# Reading a Nanobody Interface on a HicB-like Antitoxin, One Substitution at a Time

The target is a bacterial protein with a HicB-like antitoxin domain. Antitoxins of this kind neutralise a partner toxin made by the same cell. The binder is a nanobody, a single antibody domain that usually grips its target with three loops, CDR1, CDR2 and CDR3. Every structure and every effect described here was computed from models of the interface; nothing was measured at the bench.

Target sequence: MKYAYPAIFTPIEDGMFDVKVPDLPGCRTFGTNLADAVFMAEDAASMWLWDAENKKEPIPAATEVPQVESPQFVSIVAADTDEYRRRNDSRAVKKTLTLPSWLNARAEQAGVNFSQVLQEALKERLGVQ

Starting nanobody: QVQLVESGGGLVQAGGSLRLSCTASGYRGVIYHAAWYRQAPGKERELVAAITDDGKTFYADSVKGRFTISRDNTKNTVSLQMDSLKPEDTAVYYCNAQLKLEGRGGRFFFWGQGTQVTVSS

Predicted structure:
Amino acid sequence: MKYAYPAIFTPIEDGMFDVKVPDLPGCRTFGTNLADAVFMAEDAASMWLWDAENKKEPIPAATEVPQVESPQFVSIVAADTDEYRRRNDSRAVKKTLTLPSWLNARAEQAGVNFSQVLQEALKERLGVQ
Amino acid sequence: QVQLVESGGGLVQAGGSLRLSCTASGYRGVIYHAAWYRQAPGKERELVAAITDDGKTFYADSVKGRFTISRDNTKNTVSLQMDSLKPEDTAVYYCNAQLKLEGRGGRFFFWGQGTQVTVSS
């Protein structure tokens, strides 16, 4: 799933940034420059939400952009738990399914890879890569 | 299967020392960036020290001159030497590391479970 949250960026020494996502308790990271900090924040938020989804815990709503004082600033950080899963958790699971006998026979004769066909169909239906 | 395992926490008197260690278990690559964060009761988690893949370091003002972060890439270990400890250093300390998983793109964050450091006056 796709999400967006306000994140607080705090400049630190040598062009580095500390990043906090207040709506996601414990979601903290740092980056070696602004670009790195943005990508690290996306990954940290995605990991946080991936863990909450797996545990079936409530997903915090994004709140209003917090007020901060210079040199801190706020930016919106995207997160994507489906992309995070594709990178980090690709374990196979078994599903027991039934097919009409005539369809199964045709598929076997054609040498169909059932798991591959199912995965492709699910990805298309869910709008994921 | 990849886990960050912290060790070296405990109880110490003010002015004492501890060495925290964080090892990437089940990982065969190189740790990129790593950091130690801490969280005292009723406070937000804060960055304590960080080390980049090329060895550049950062320290919070509250620990400069007392704490030293280091890395050993042959053991996939990041350490925090904590000297001249004060009661205000009492917190749960968390390791954070960026790892590149073999056969996957990008870098991925991992957190340790935390280790308690208690500094008595």

Residues are numbered sequentially along each chain as shown, not by an antibody numbering scheme.

In the starting model, the nanobody sits across a mixed surface. The target contributes strand residues such as I12, E13, M16 and F30, a helix carrying D36, M40, D43 and A44, and a second helical patch around R87 and N88.

The binder's CDR1 residues H33 and A35 lie against target F30, and A50 of CDR2 joins them there. F58, also in CDR2, covers I12, E13 and M16. CDR3 reaches over the helices: F109 meets T29, M40, D43 and A44, R107 forms a salt bridge with D36, and F108 rests on R87 and N88. Framework residues hold the edges, with binder E44 paired to target K20 and binder K64 paired to target E13.

Each mutant below was built on the current lead, meaning the best design so far, and compared with it.

## 1. F109→H

F109 sits in CDR3, facing the target's first helix. Its ring lay against T29, M40, D43 and A44, and its backbone hydrogen-bonded to D43. The substitution swaps a purely hydrophobic ring for a smaller one that can also form hydrogen bonds.

The predicted gain was large, and F109→H became part of the current lead. In the model, H109 kept all of the old contacts and added side-chain hydrogen bonds to T29 and D43. The likely reason is that this spot mixes greasy and polar groups, and histidine can satisfy both. Nearby, the side chain of Q98 also picked up a hydrogen bond to the backbone of F30.

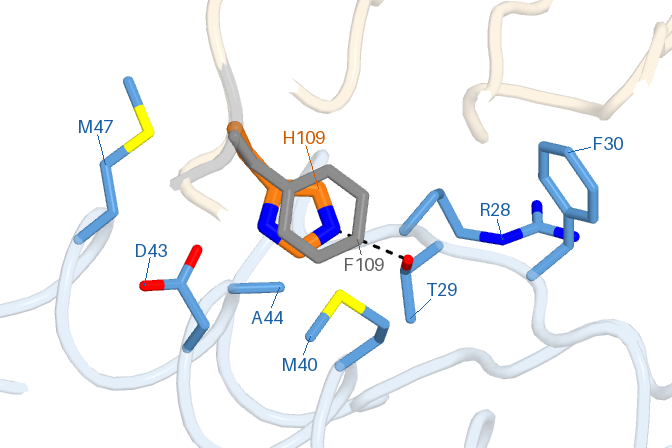
F109→H in close-up, with the old side chain in gray, the new one in orange, and target residues including T29, M40, D43 and A44 in blue. The close-ups each come from a single predicted structure, whose polar contacts are dashed; a bond that most other predictions lack is treated as absent in the text.

## 2. A50→L + R107→K

A50, in CDR2, touched target F30 with its single methyl group. R107, in CDR3, held a salt bridge with D36 and lay along M40. The first substitution adds hydrophobic bulk; the second exchanges one positive side chain for another.

Together they were predicted to be helpful, a clear gain, and both were carried forward. L50 reached M16 as well as F30, while K107 preserved the salt bridge with D36 and the contact with M40. The larger hydrophobic side chain probably suits the greasy surface there, but this mutant alone cannot divide the credit between the two changes.

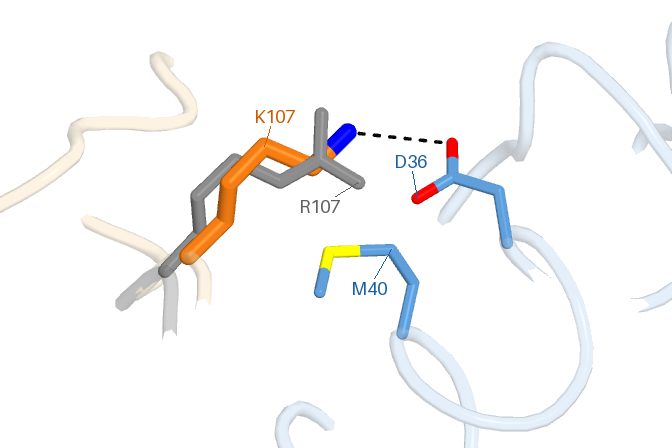
R107→K in close-up, with target residues D36 and M40.

## 3. K107→R + H109→W

This mutant returned position 107 to arginine and placed a large aromatic side chain at 109. In the current lead, K107 paired with D36 and touched M40. H109 hydrogen-bonded to T29 and D43 and lay against T29, M40, D43, A44 and M47.

Computed binding went down sharply, so the lead stayed as it was. R107 lost its partner D36 and came only loosely near D43. W109 touched F30 and M40 but made none of the histidine's hydrogen bonds, and Q98 lost its contacts with F30 and M40. A plausible reading is that tryptophan's bulk disturbed this part of CDR3, though the paired change leaves each share unclear.

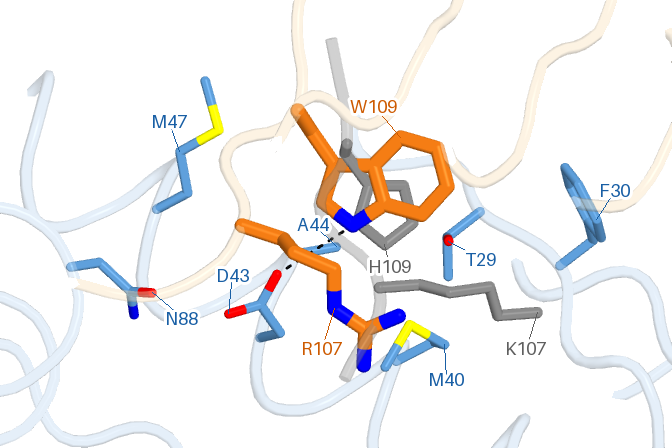
H109→W and K107→R in close-up, with target residues including T29, F30, M40 and D43.

## 4. T52→S + G103→D

T52, in CDR2, had only loose contact with target M16 and T32. G103, in CDR3, had no lasting contact with the target. The first substitution trims a methyl group, and the second introduces a negative charge.

The pair was predicted to be harmful, and neither change was kept. S52 stayed only loosely near T32, and D103 hovered by S90 without settling against it. The backbone hydrogen bond from G105 to R87 disappeared, as did the contact between H109 and M47. Those losses fit a weaker interface, but the model does not show which substitution caused them.

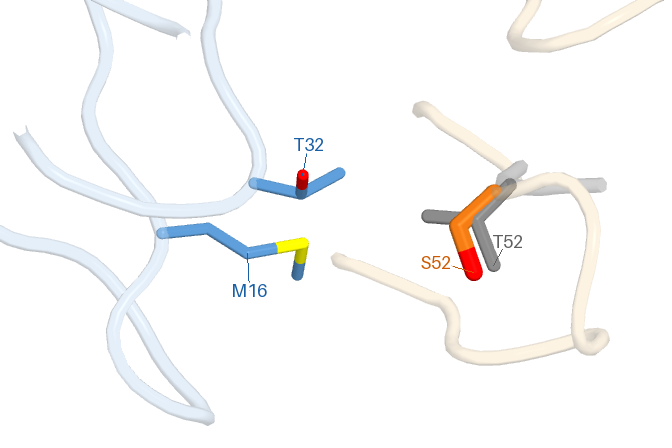
T52→S in close-up, with target residues M16 and T32.

## 5. H109→W

Here the tryptophan was tried on its own. The histidine it replaced combined hydrogen bonds to T29 and D43 with broad contact across the first helix.

The result was a large predicted loss. W109 kept its backbone hydrogen bond to D43 and touched F30 and M40, but the side-chain hydrogen bonds were gone, along with the contacts to T29, A44 and M47. Q98 again let go of F30 and M40. With no other change present, the loss can be assigned to tryptophan, probably because its greater size displaced the histidine's polar contacts.

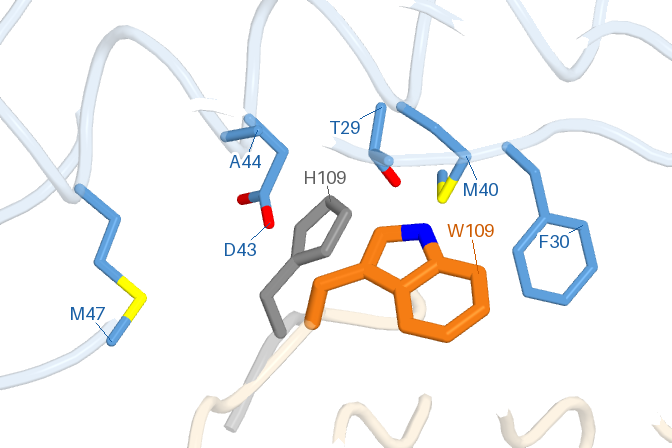
H109→W in close-up, with target residues including T29, F30, M40 and D43.

## 6. T52→S + H109→W

This mutant combined two substitutions already seen in other settings. T52 sat loosely near M16 and T32, while H109 made its hydrogen bonds to T29 and D43 and spread over the helix.

Computed binding again fell a long way, and the lead was unchanged. S52 had no lasting contact with the target, and W109 touched only F30 and M40. The outcome resembles that of tryptophan alone, so the smaller side chain at 52 offered no evident rescue.

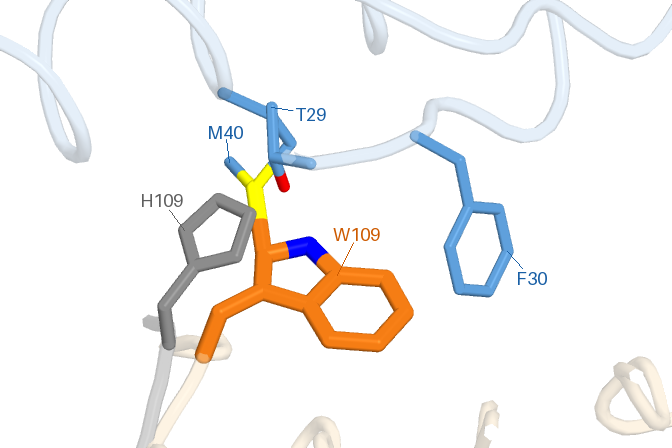
H109→W with the old binder laid onto the new pose, shown with target residues T29, F30 and M40.

## 7. L50→Y

L50 rested against M16 and F30. Tyrosine is larger and aromatic, and it brings a hydroxyl group to a surface the leucine met with hydrocarbon alone.

This substitution was predicted to be strongly harmful. Y50 touched I12 and M16 but lost F30. Nearby, K56 gained a salt bridge with D14, yet F58 lost its contact with I12, and the framework residues R45 and L47 lost contacts with R28 and D18. Tyrosine may simply be too large or too polar to replace leucine here.

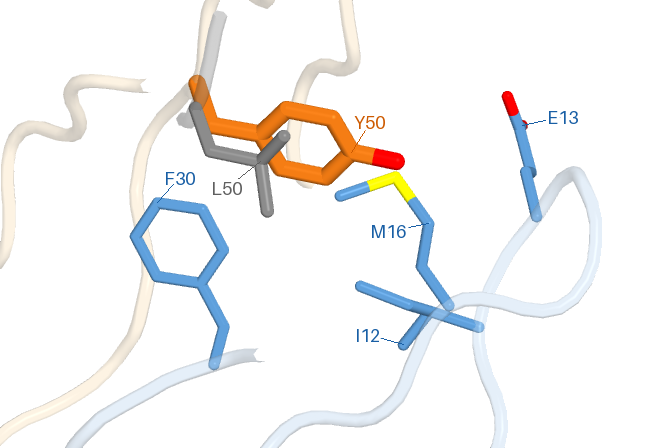
L50→Y in close-up, with target residues including I12, M16 and F30.

## 8. F58→Y

F58, in CDR2, lay against I12 and E13 in the current lead. Tyrosine keeps the aromatic ring and adds a hydroxyl group.

The substitution looked harmless: computed binding hardly moved, and the lead was retained. Y58 touched the same two residues and gained no new contact through its hydroxyl. Keeping the ring probably kept what mattered.

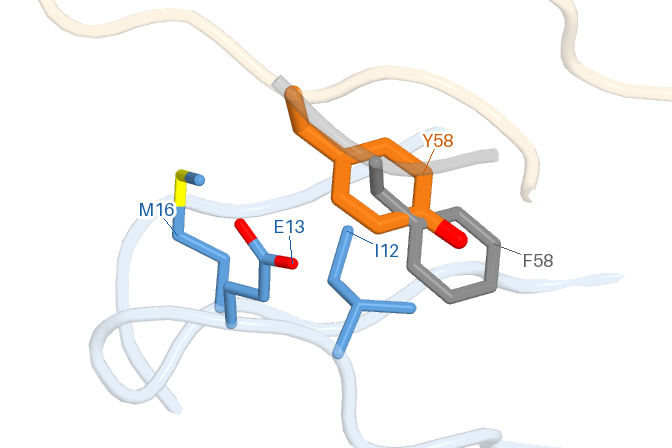
F58→Y in close-up, with target residues I12, E13 and M16.

## 9. F58→Y + H109→W

The tyrosine at 58 was next paired with tryptophan at 109. The residues being replaced were F58, against I12 and E13, and H109, with its hydrogen bonds to T29 and D43.

A large predicted loss followed. Y58 held both of its contacts, and T52 gained one with T32. W109, however, touched only F30 and M40, and Q98 lost its hold on F30. Since F58→Y alone made little difference, the tryptophan is the likelier source of the harm.

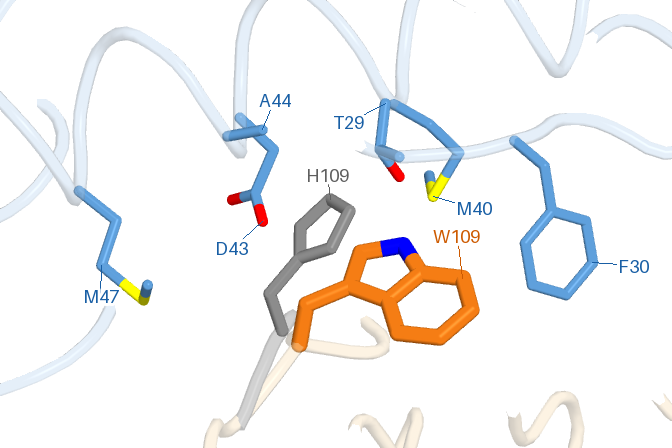
H109→W in close-up, with target residues including T29, F30, M40 and D43.

## 10. H33→R + H109→W

H33, in CDR1, lay against F30 and T32. Arginine there adds length and a positive charge within possible reach of the acidic helix. The second substitution again replaced H109 and its polar contacts with tryptophan.

The mutant was predicted to be harmful, though the drop was less severe than for tryptophan alone. R33 kept its contact with F30 and formed a salt bridge with D36. W109 once more touched only F30 and M40. The new charge pair may have offset part of the loss, but H33→R was not tested by itself.

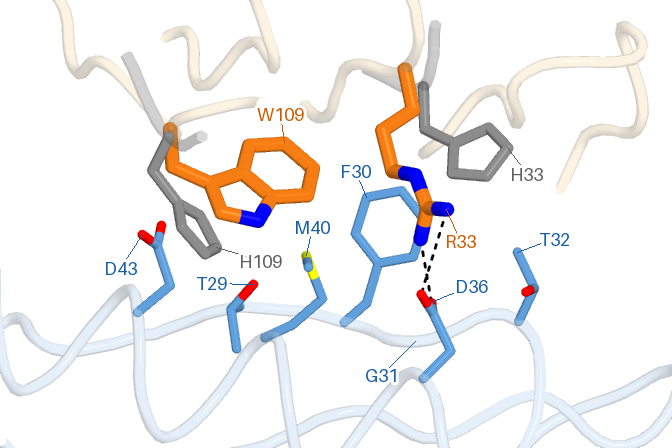
H109→W and H33→R in close-up, with target residues including F30, T32, D36 and M40.

## 11. T57→I

T57, in CDR2, came only loosely near target E13. Isoleucine exchanges its hydroxyl group for more hydrocarbon.

The predicted effect was close to nil, so the lead stayed in place. I57 had the same loose contact with E13. H109 lost its contact with M47, without a noticeable cost. A position this lightly engaged probably has little influence on binding.

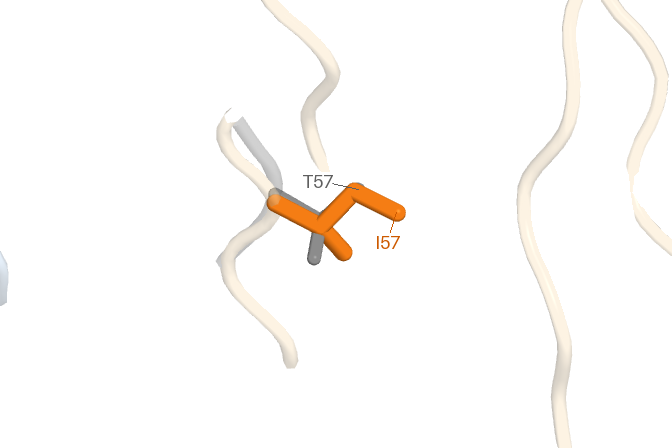
T57→I in close-up, with no target residue near enough to be drawn.

## 12. K107→R

This mutant tested arginine at 107 while leaving H109 intact. K107 held a salt bridge with D36 and lay along M40.

Computed binding was essentially level with the lead, which was kept. R107 made the same salt bridge and the same contact with M40. Small changes appeared around it, including a new hydrogen bond from Q98 to T29 and the loss of one from R104 to the backbone of R87. Either positive side chain seems able to serve D36, which suggests that A50→L supplied most of the earlier paired gain.

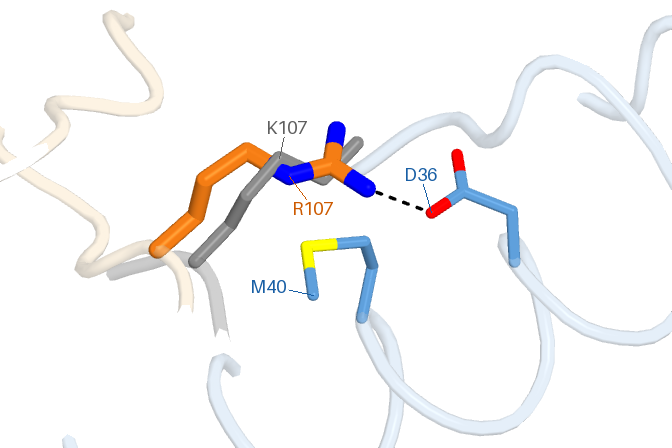
K107→R in close-up, with target residues D36 and M40.

## 13. L50→A + R104→G

L50 covered M16 and F30. R104, in CDR3, lay over R87 and N88, and its side chain hydrogen-bonded to the backbone of both. These substitutions cut one side chain short and remove the other entirely.

Together they brought a large predicted loss. A50 kept F30 but lost M16, and G104 came only loosely near K123. The interface gave up hydrophobic cover at one end and hydrogen bonds at the other, which probably explains the drop, though the two contributions cannot be separated.

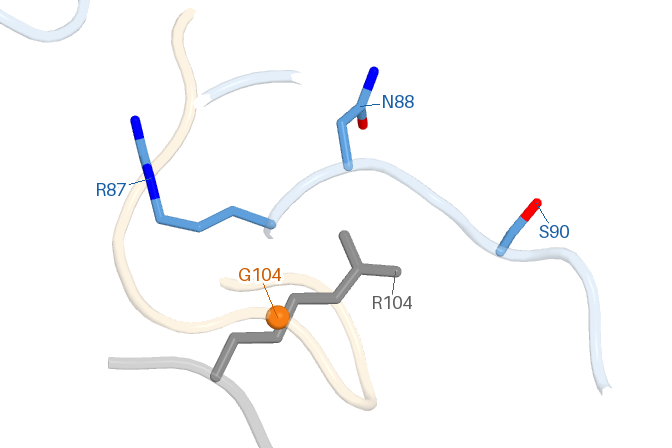
R104→G in close-up, with target residues R87, N88 and S90.

## 14. F58→I

Isoleucine at 58 keeps the hydrophobic character of F58 but removes its ring. The phenylalanine lay against I12 and E13.

The substitution was predicted to be harmful. I58 actually touched M16 as well as I12 and E13, so its own contacts do not explain the result. Contacts elsewhere were lost, including the one between L47 and D18. Since tyrosine was tolerated here, the missing aromatic ring may be the problem.

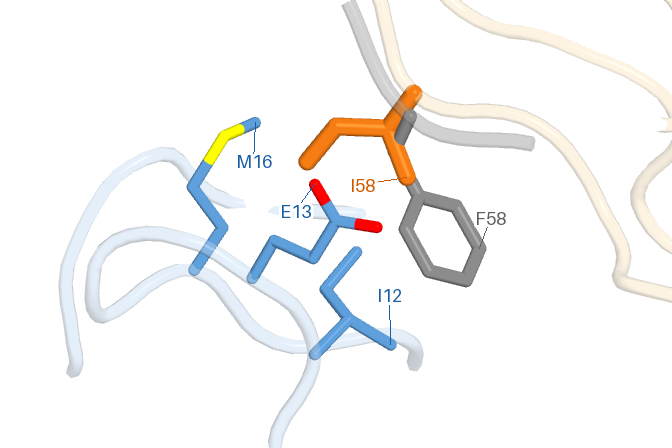
F58→I in close-up, with target residues I12, E13 and M16.

## 15. L50→D

This substitution put a short, negatively charged side chain where L50 had lain against M16 and F30.

It brought a large predicted loss, and the modelling did not settle on a trustworthy placement for the nanobody. New contacts therefore cannot be read with any assurance. A likely reason is that a charged group is a poor match for a hydrophobic surface.

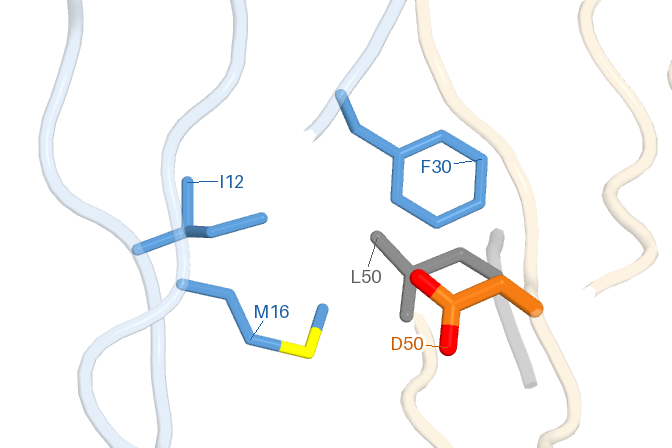
L50→D in close-up, with target residues I12, M16 and F30.

## 16. H109→F

The last mutant restored the original phenylalanine at 109, now alongside L50 and K107. It replaced a histidine that hydrogen-bonded to T29 and D43.

Computed binding went down sharply. F109 still lay against D43, A44 and M47 but lost T29, M40 and every hydrogen bond the histidine had made. As with tryptophan, an aromatic ring alone did not suffice, which again points to the value of the polar contacts.

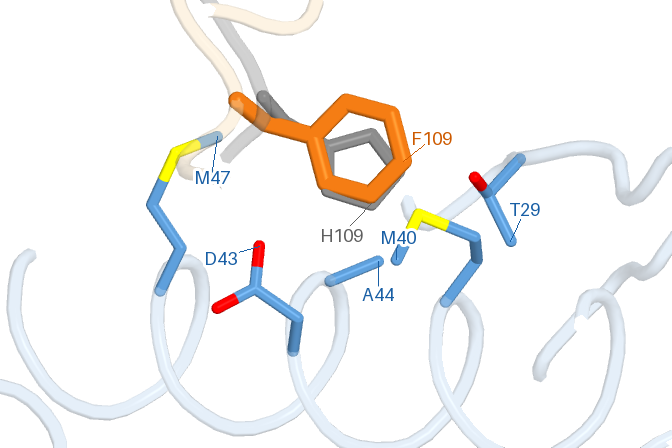
H109→F in close-up, with target residues including T29, M40, D43 and A44.

## The design that came out ahead

The overall best was the lead set by the second mutant, carrying F109→H, A50→L and R107→K. It was predicted to bind far better than the starting design, with a confidently modelled interface.

Final nanobody: QVQLVESGGGLVQAGGSLRLSCTASGYRGVIYHAAWYRQAPGKERELVALITDDGKTFYADSVKGRFTISRDNTKNTVSLQMDSLKPEDTAVYYCNAQLKLEGRGGKFHFWGQGTQVTVSS

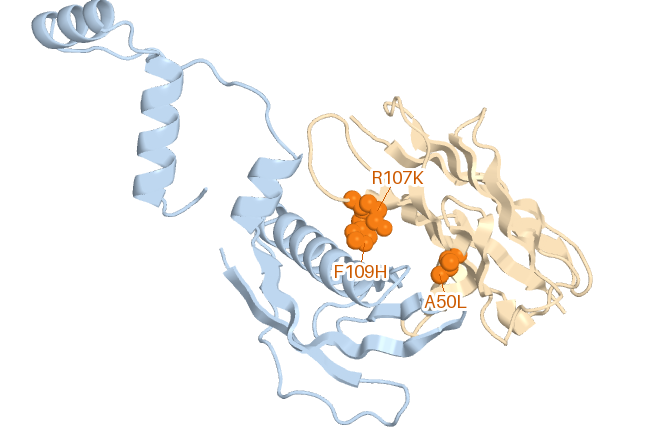
The whole final complex, with the target in pale blue, the binder in pale orange, and the side chains that differ from the start as orange spheres.

## What this target wants from a binder

The predictions favor a binder that matches the target's mixture of greasy and polar patches. Position 109 is the clearest case. Histidine touches the first helix while hydrogen-bonding to T29 and D43, whereas phenylalanine and tryptophan each came with large predicted losses.

Position 50 favors a mid-sized hydrophobic side chain against M16 and F30. Leucine did best; tyrosine and aspartate were each strongly unfavorable. Alanine was weaker in the paired comparisons, but it was never tested alone against leucine.

Position 58 favors an aromatic ring near I12 and E13, with phenylalanine and tyrosine about equal and isoleucine worse. Position 107 needs a positive charge facing D36, and lysine and arginine serve about equally when H109 is in place.

Other advice is less certain. R104 appears worth keeping for its hydrogen bonds near R87 and N88, but its removal was tested only together with a change at 50. Arginine at 33 can reach D36, though its own effect remains unknown. Position 57 tolerated isoleucine and seems to matter little.

The predictions advise against oversized side chains at 109, and against charge or tyrosine at 50. They also carry a broader lesson: a substitution can gain a contact, as isoleucine did at 58, and still be predicted to weaken the whole.